Antibody edits against a PTS lactose/cellobiose-specific IIA subunit

The surface this antibody covers is almost entirely helical. It is formed by two stretches of the target, the lactose/cellobiose-specific IIA subunit of a Bacillota phosphotransferase system (PTS), and mixes hydrophobic side chains with glutamines, a histidine and acidic residues. The binder is an Fv, made of heavy and light variable domains.

Target sequence: METEQVAFSIILHAGDARSHALEALRYARDHKFTEADESMAQAKIQLIAAHQIQTELLQAEARGGKQEINLLLIHAQDHLMTAILAKDLIEEMILMFKK

Starting Fv: VH: QITLKESGPTLVKPTQTLTLTCTVSGFSLTDDNVHWIRQPPGKALEWLGVILFEGGKYYNAAFMSRLTITKDNSKNQVVLTMNNMDPVDTATYYCARSKNFPRGMDYWGQGTLVTVSS VL: DIQMTQSPSSLSASVGDRVTITCKASQDILPVLAWYQQKPGKAPKLLIYDASKRATGVPDRFSGSGYGTDFTFTISSLQPEDIATYFCQQNFLADSTFGQGTKLEIK

In silico complex, binder last:
Amino acid sequence: METEQVAFSIILHAGDARSHALEALRYARDHKFTEADESMAQAKIQLIAAHQIQTELLQAEARGGKQEINLLLIHAQDHLMTAILAKDLIEEMILMFKK
Amino acid sequence: QITLKESGPTLVKPTQTLTLTCTVSGFSLTDDNVHWIRQPPGKALEWLGVILFEGGKYYNAAFMSRLTITKDNSKNQVVLTMNNMDPVDTATYYCARSKNFPRGMDYWGQGTLVTVSS
Amino acid sequence: DIQMTQSPSSLSASVGDRVTITCKASQDILPVLAWYQQKPGKAPKLLIYDASKRATGVPDRFSGSGYGTDFTFTISSLQPEDIATYFCQQNFLADSTFGQGTKLEIK
Repeated sequence: METEQVAFSIILHAGDARSHALEALRYARDHKFTEADESMAQAKIQLIAAHQIQTELLQAEARGGKQEINLLLIHAQDHLMTAILAKDLIEEMILMFKK
Repeated sequence: QITLKESGPTLVKPTQTLTLTCTVSGFSLTDDNVHWIRQPPGKALEWLGVILFEGGKYYNAAFMSRLTITKDNSKNQVVLTMNNMDPVDTATYYCARSKNFPRGMDYWGQGTLVTVSS
Repeated sequence: DIQMTQSPSSLSASVGDRVTITCKASQDILPVLAWYQQKPGKAPKLLIYDASKRATGVPDRFSGSGYGTDFTFTISSLQPEDIATYFCQQNFLADSTFGQGTKLEIK
């Protein structure tokens, strides 16, 4: 798996996840909790996809493969970490609106 | 309301550079991604590349040495440039939008047939 | 690259029939798969995303299912306007790939 393919795939899935999580928060603010839960499920699907791609990279490195670290891959990790954080925070915010 | 329209030459000679413009309406290029896809006559769809809402680009590895995608957010235009055209590159070229969700391409242009011939 | 294998390559059916098309991925793509309809001379139209979710405005006779490598697209009751070629697409990797298509005709 090439570094560019990994990086762009992670960026795409992380961006989609972040977008879904924000959409879920908007639904929860409007008390549309079924729609909010559906949007969060979609965010999680995208994060699982990003994680699976990252796991394949880690498995290749563990088998003795060298992985070139470059700014694009670092940028992709920033997208993934911020998307995970956004999803976690929004989950808590949705619980607050459900009260 | 959401539209994409491909424009550019319909006939290109071998070795020449193809330039196609996708003009979009009904959405902002700062919010959504635009893909280029082609379809040779009677054959399957072939993904060429994408330019993301924040400006990042990714190309199909088979084409990346001769393919460039750029955009001008204020003009609502995405531009495909493909160098060193060959008769095998004869195809209908589409631009298509994807939202951050779903990743599917939900709006497509009508397509433009590009013929590469002497 | 992830190869997407559709079957059948062509299909004839009568109005009112249930039509099923399958798509197999060369690796696990979770449910990150879309289905498109392309009528002759027209651009493709998105019908299904994330394997099972209908795009806006798509009639409920169109449905999809699957997870991992095996995916199914179904038209519950075929209509005359459903004559088209149908494509699956994986969006799991950035280098998205399409199936070869299934041409659907009316008997």

Every structure and every effect on binding here comes from computation, not from an experiment. Numbering runs sequentially along each chain, without an antibody numbering scheme. Binder residues are marked heavy or light, and unmarked residues belong to the target.

In the starting model, heavy Y58 rests against E4, Q5 and F8, heavy L52 against L12, heavy N100 against S19 and heavy R103 against D16. Light L30 and light P31 cover I45, I48 and A49, and light K53 meets Q42. CDR-L3 spans both stretches, from F8, S9 and H13 across to A49, Q52 and I53. Each round edits the best design so far, called the parent sequence, and is compared with it.

1. For the variant with V to F at position 32 of the light chain, the predicted affinity improves. The valine, in CDR-L1, only grazes H13, I45 and A49, whereas phenylalanine packs against all of them and against Q46. The larger ring probably fills space between the two helical stretches that valine leaves empty. This edit is carried forward.

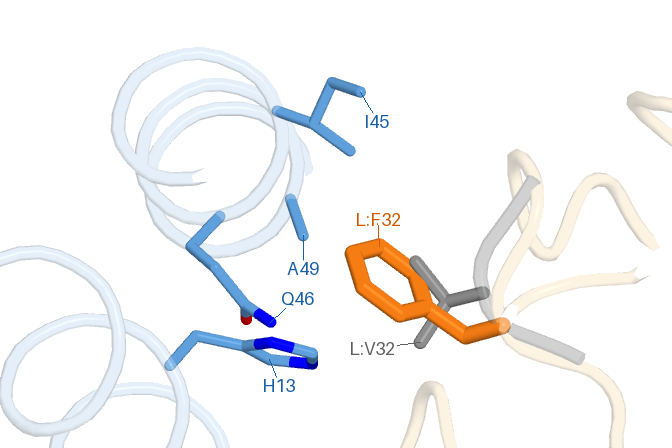
Light V to F at position 32 beside H13, I45, Q46 and A49, with the old side chain gray, the new one orange and the target's residues blue. These views use one predicted model apiece and draw its polar contacts as dashes; the discussion ignores those that don't recur across predictions.

2. The variant with D to Y at position 28 of the light chain is predicted to engage the target less strongly than the parent sequence does. Both side chains make only glancing contact with Q52 from CDR-L1, so the extra bulk buys no packing. The contacts do not explain the decline. Light D28 stays.

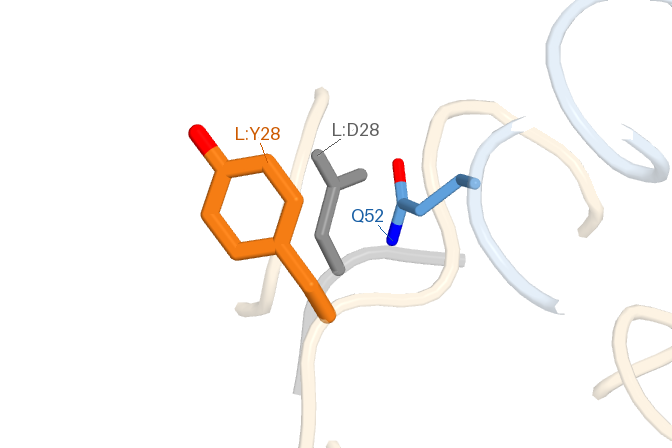
Light D to Y at position 28, next to the target's Q52.

3. After two heavy chain edits, Y to S at position 58 and P to Q at position 102, the computed affinity is about the same. In CDR-H2, serine still meets F8, as the tyrosine does. In CDR-H3, the proline only brushes H13, D16 and Q46, while glutamine lies against H13 and hydrogen bonds to it. Heavy N100 also gains a hydrogen bond to D16. The edits may each be neutral or may cancel out, and neither is kept.

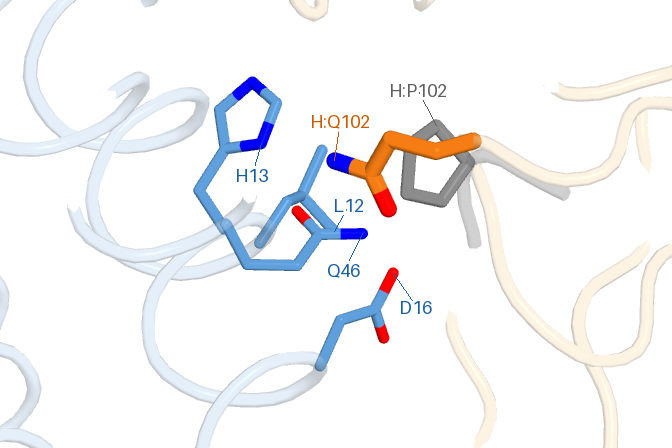
Heavy P to Q at position 102, with the target's L12, H13, D16 and Q46.

4. With L to D at position 30 of the light chain, the predicted affinity comes out far behind that of the parent sequence. The leucine sits on I48 and A49. The variant cannot be placed reliably on the target, so its contacts are unknown. A likely cause is the cost of stripping water from a charged carboxylate to set it against a nonpolar patch. Light L30 stays.

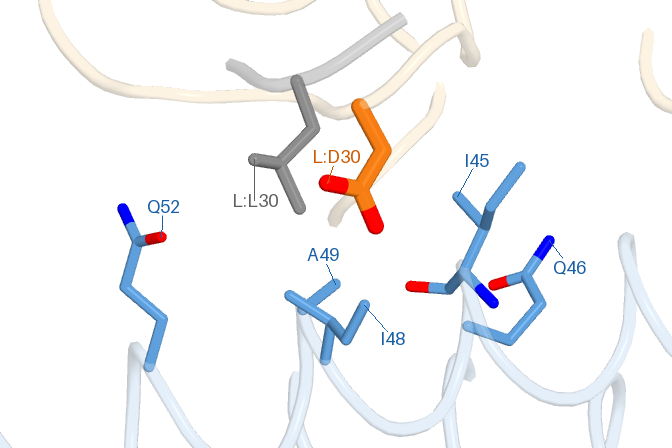
Light L to D at position 30, laid onto the earlier design's pose, with the target's I45, Q46, I48, A49 and Q52.

5. Given D to Y at position 95 of the light chain, the model expects essentially unaltered binding. The aspartate in CDR-L3 rests against Q5, and tyrosine only skims that residue. Trading a charge for a ring with so little effect suggests that this position contributes little in this setting. The parent sequence is unchanged.

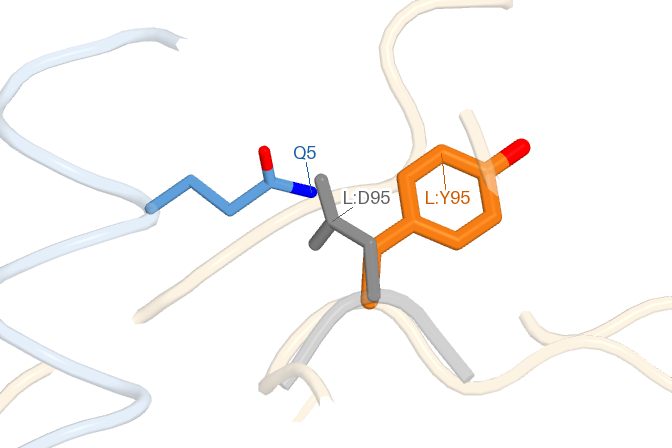
Light D to Y at position 95, next to the target's Q5.

6. Consider N to S at position 100 together with P to F at position 102, both in the heavy chain, which greatly improves predicted binding. Heavy N100 has only marginal contact with D16 and S19 in the parent sequence, while serine hydrogen bonds to D16. Phenylalanine turns the proline's faint contacts with H13, D16 and Q46 into real packing and adds L12. Light L93 also reaches M1. The new ring shares H13 and Q46 with light F32, so the two plausibly fill adjoining space, although this round alone cannot divide the credit. Both edits are carried forward.

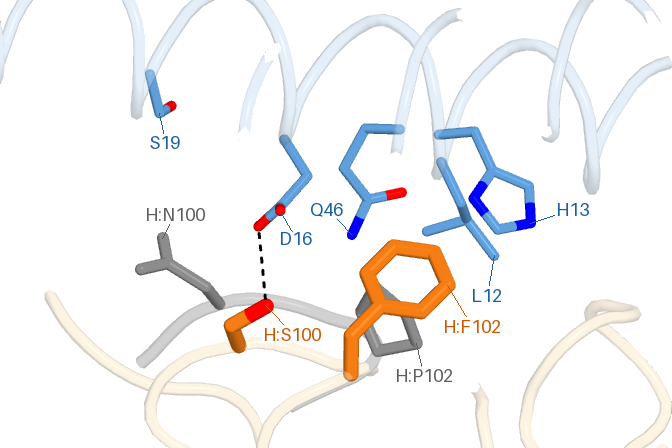
Heavy P to F at position 102 and N to S at position 100, with the target's L12, H13, D16, S19 and Q46.

7. For the light chain variant with F to Y at position 32 and A to H at position 94, the predicted affinity declines sharply. In the parent sequence, light F32 nestles among H13, I45, Q46 and A49, and light A94 touches F8 while making a backbone hydrogen bond with S9. The variant yields no trustworthy structure of the complex. Crowding by the hydroxyl or by the much larger histidine could be responsible, and both edits are dropped.

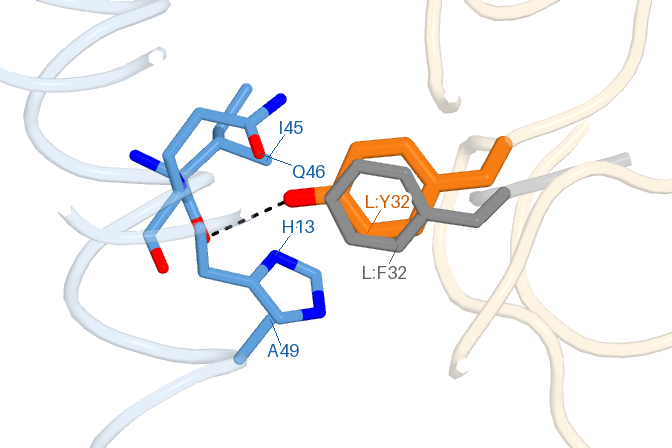
Light F to Y at position 32, among the target's H13, I45, Q46 and A49.

8. The variant with heavy F to W at position 101 and light F to P at position 32 is predicted to engage the target far less strongly than the parent sequence does. Heavy F101 normally lies on L12, and light F32 bridges the helical stretches. How the variant would sit is uncertain. Proline removes the ring favored in round 1 and constrains the loop backbone, while tryptophan needs extra room, so either could contribute. Neither is kept.

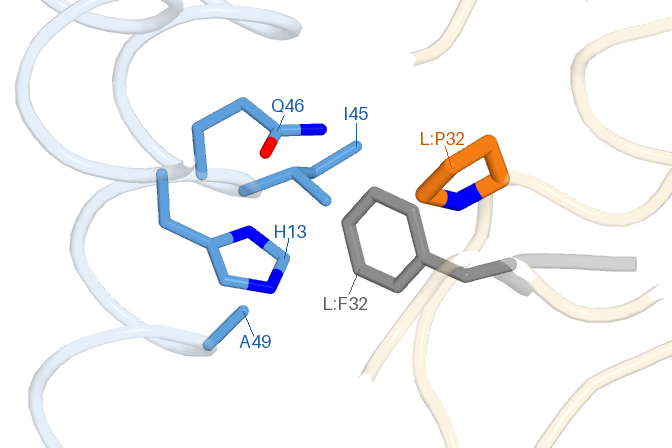
Light F to P at position 32, among the target's H13, I45, Q46 and A49.

9. After F to Y at position 32 and D to E at position 95, both in the light chain, the modelled affinity is lower. Tyrosine keeps the packing against H13, I45, Q46 and A49 and adds hydrogen bonds to the side chain and backbone of Q46. Glutamate, like the aspartate it replaces here, hardly reaches Q5. The new bonds may not repay the cost of burying a hydroxyl, but the edits are not separated. The parent sequence stands.

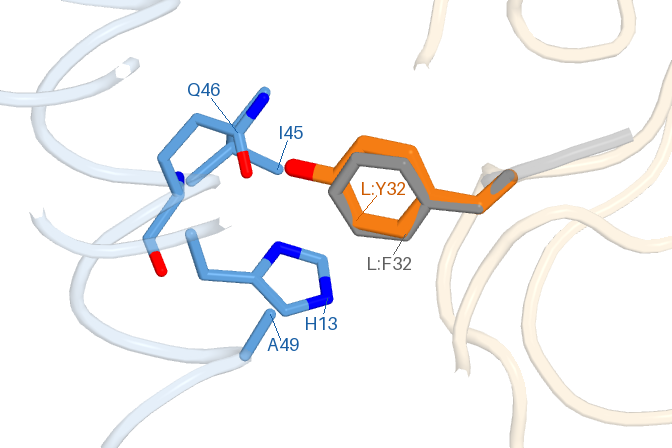
Light F to Y at position 32, shown with the target's H13, I45, Q46 and A49.

10. With Y to I at position 58 and F to L at position 101 of the heavy chain, the predicted affinity falls behind that of the parent sequence. Each aliphatic replacement keeps its ring's partner, F8 for isoleucine and L12 for leucine. The losses appear elsewhere: heavy S100 gives up its hydrogen bond to D16, and light A94 comes away from F8. That may reflect a small shift in how the loops sit. Both edits are discarded.

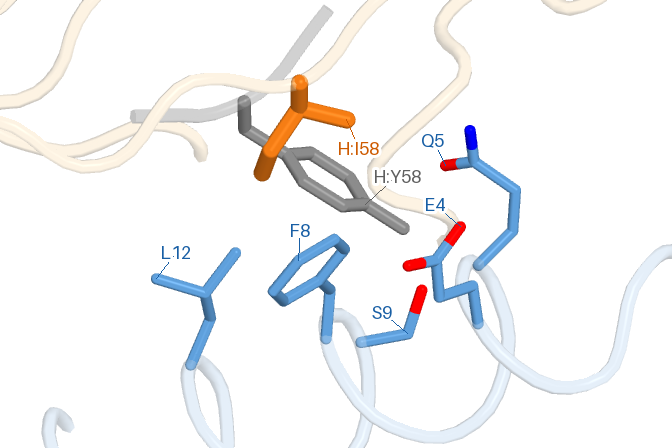
Heavy Y to I at position 58, with the target's E4, Q5, F8, S9 and L12.

11. Given S to N at position 100 of the heavy chain, the expected binding is about unchanged. Both residues hydrogen bond to D16, as suits small polar donors facing a carboxylate. This edit undoes half of round 6 at no clear cost, which points to heavy F102 as the main source of that gain. The parent sequence keeps heavy S100.

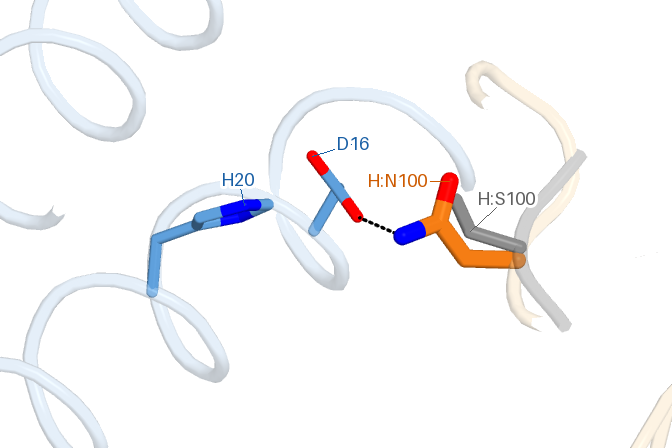
Heavy S to N at position 100, near the target's D16 and H20.

12. Take heavy Y to A at position 58 with light L to N at position 30, a pair that tends to leave predicted binding alone. Alanine still touches F8, which gains contact with heavy L52 and loses it with light A94. Asparagine exchanges the leucine's packing against I48 and A49 for a hydrogen bond to Q52. Set beside round 4, this suggests that negative charge troubles light position 30 more than polarity does. Neither edit is adopted.

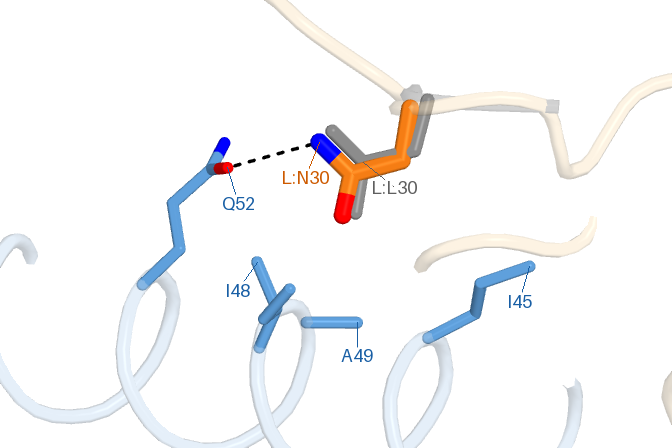
Light L to N at position 30, with the target's I45, I48, A49 and Q52.

13. For the variant with heavy F to Y at position 101 and light F to L at position 92, the computed affinity declines. Tyrosine stays on L12, as the phenylalanine does. In CDR-L3, leucine preserves the backbone hydrogen bond to H13 and the contact with A49, but loses Q52 and I53. Light L30 picks up Q52. The reduced coverage at light position 92 is a plausible cause, though the heavy chain edit may share the blame. The parent sequence is retained.

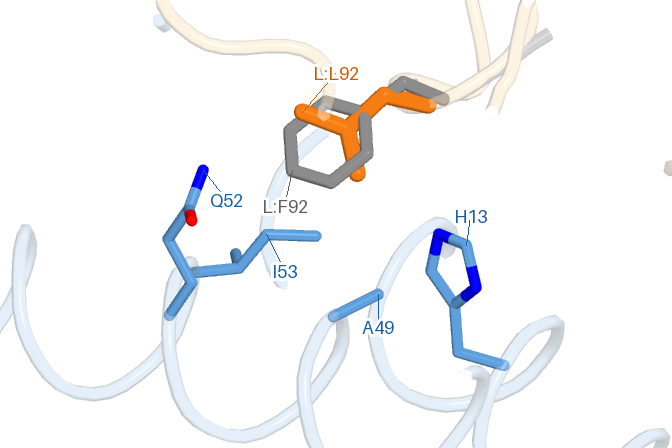
Light F to L at position 92, with the target's H13, A49, Q52 and I53.

14. The variant with F to S at position 92 of the light chain is modelled as engaging the target much less strongly than the parent sequence does. The backbone hydrogen bond to H13 survives, but the packing against A49, Q52 and I53 disappears. Since this edit comes alone, it is good evidence that the ring's nonpolar surface matters and that the backbone bond cannot substitute for it. Light F92 stays.

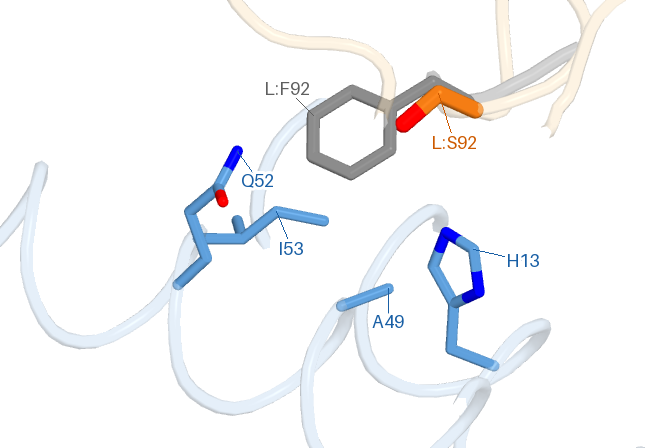
Light F to S at position 92, with the target's H13, A49, Q52 and I53.

15. After heavy L to F at position 52 and light N to L at position 91, the predicted affinity is higher. In CDR-H2, the leucine lies against L12, while phenylalanine spans both F8 and L12. Light N91 has no consistent target contact, and its replacement just grazes H13. Light L93 also gains packing against Q5, and light D95 a hydrogen bond to it. Broader cover of the hydrophobic patch could explain the gain, as could a resettling of CDR-L3, so neither edit gets sole credit. Both are kept.

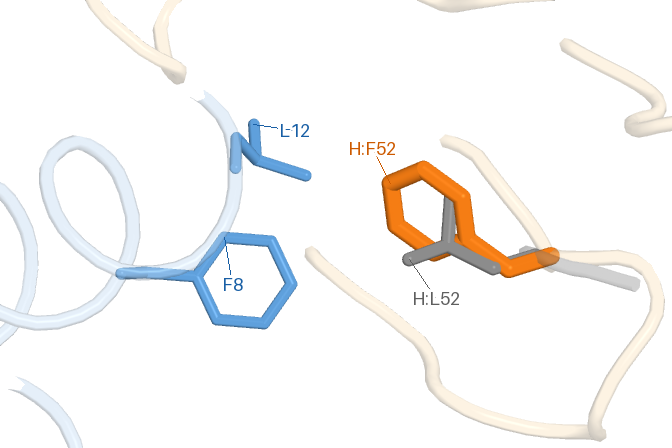
Heavy L to F at position 52, beside the target's F8 and L12.

The round 15 design is the best overall, with a confidently modelled interface and far better predicted binding than the start. It carries F52, S100 and F102 in the heavy chain, and F32 and L91 in the light chain.

Final Fv: VH: QITLKESGPTLVKPTQTLTLTCTVSGFSLTDDNVHWIRQPPGKALEWLGVIFFEGGKYYNAAFMSRLTITKDNSKNQVVLTMNNMDPVDTATYYCARSKSFFRGMDYWGQGTLVTVSS VL: DIQMTQSPSSLSASVGDRVTITCKASQDILPFLAWYQQKPGKAPKLLIYDASKRATGVPDRFSGSGYGTDFTFTISSLQPEDIATYFCQQLFLADSTFGQGTKLEIK

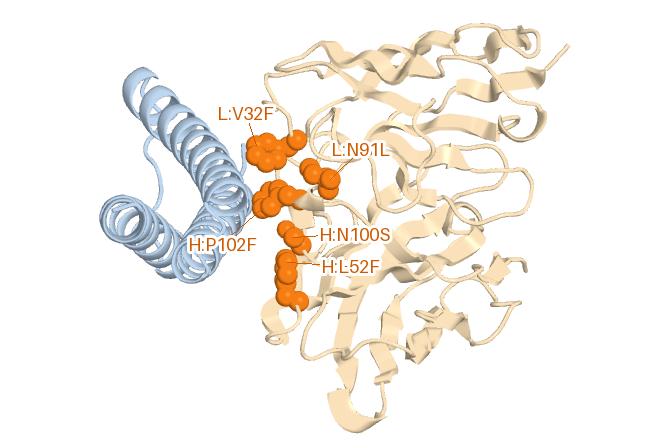
The whole final complex, with the target pale blue, the binder pale orange and the side chains that differ from the start as orange spheres.

So what does this target want? The predictions favor phenylalanines across its helical face: light F32 and heavy F102 around H13 and Q46, and light F92 over A49, Q52 and I53. Heavy F52 over F8 and L12, heavy F101 on L12 and light L91 also belong to the favored combination, though their support comes only from paired edits. Around this core, serine or asparagine at heavy position 100 suits D16. Light position 95 appears permissive, and heavy position 58 accepts small residues in the pairs tried.

The predictions argue against aspartate at light position 30, tyrosine at light position 28, and small side chains at light positions 32 and 92. Tyrosine at light position 32 and histidine at light position 94 are suspect too, though neither is tested alone. Overall, they favor filling nonpolar space with a well-fitting ring, while an added hydrogen bond is no guarantee of a gain.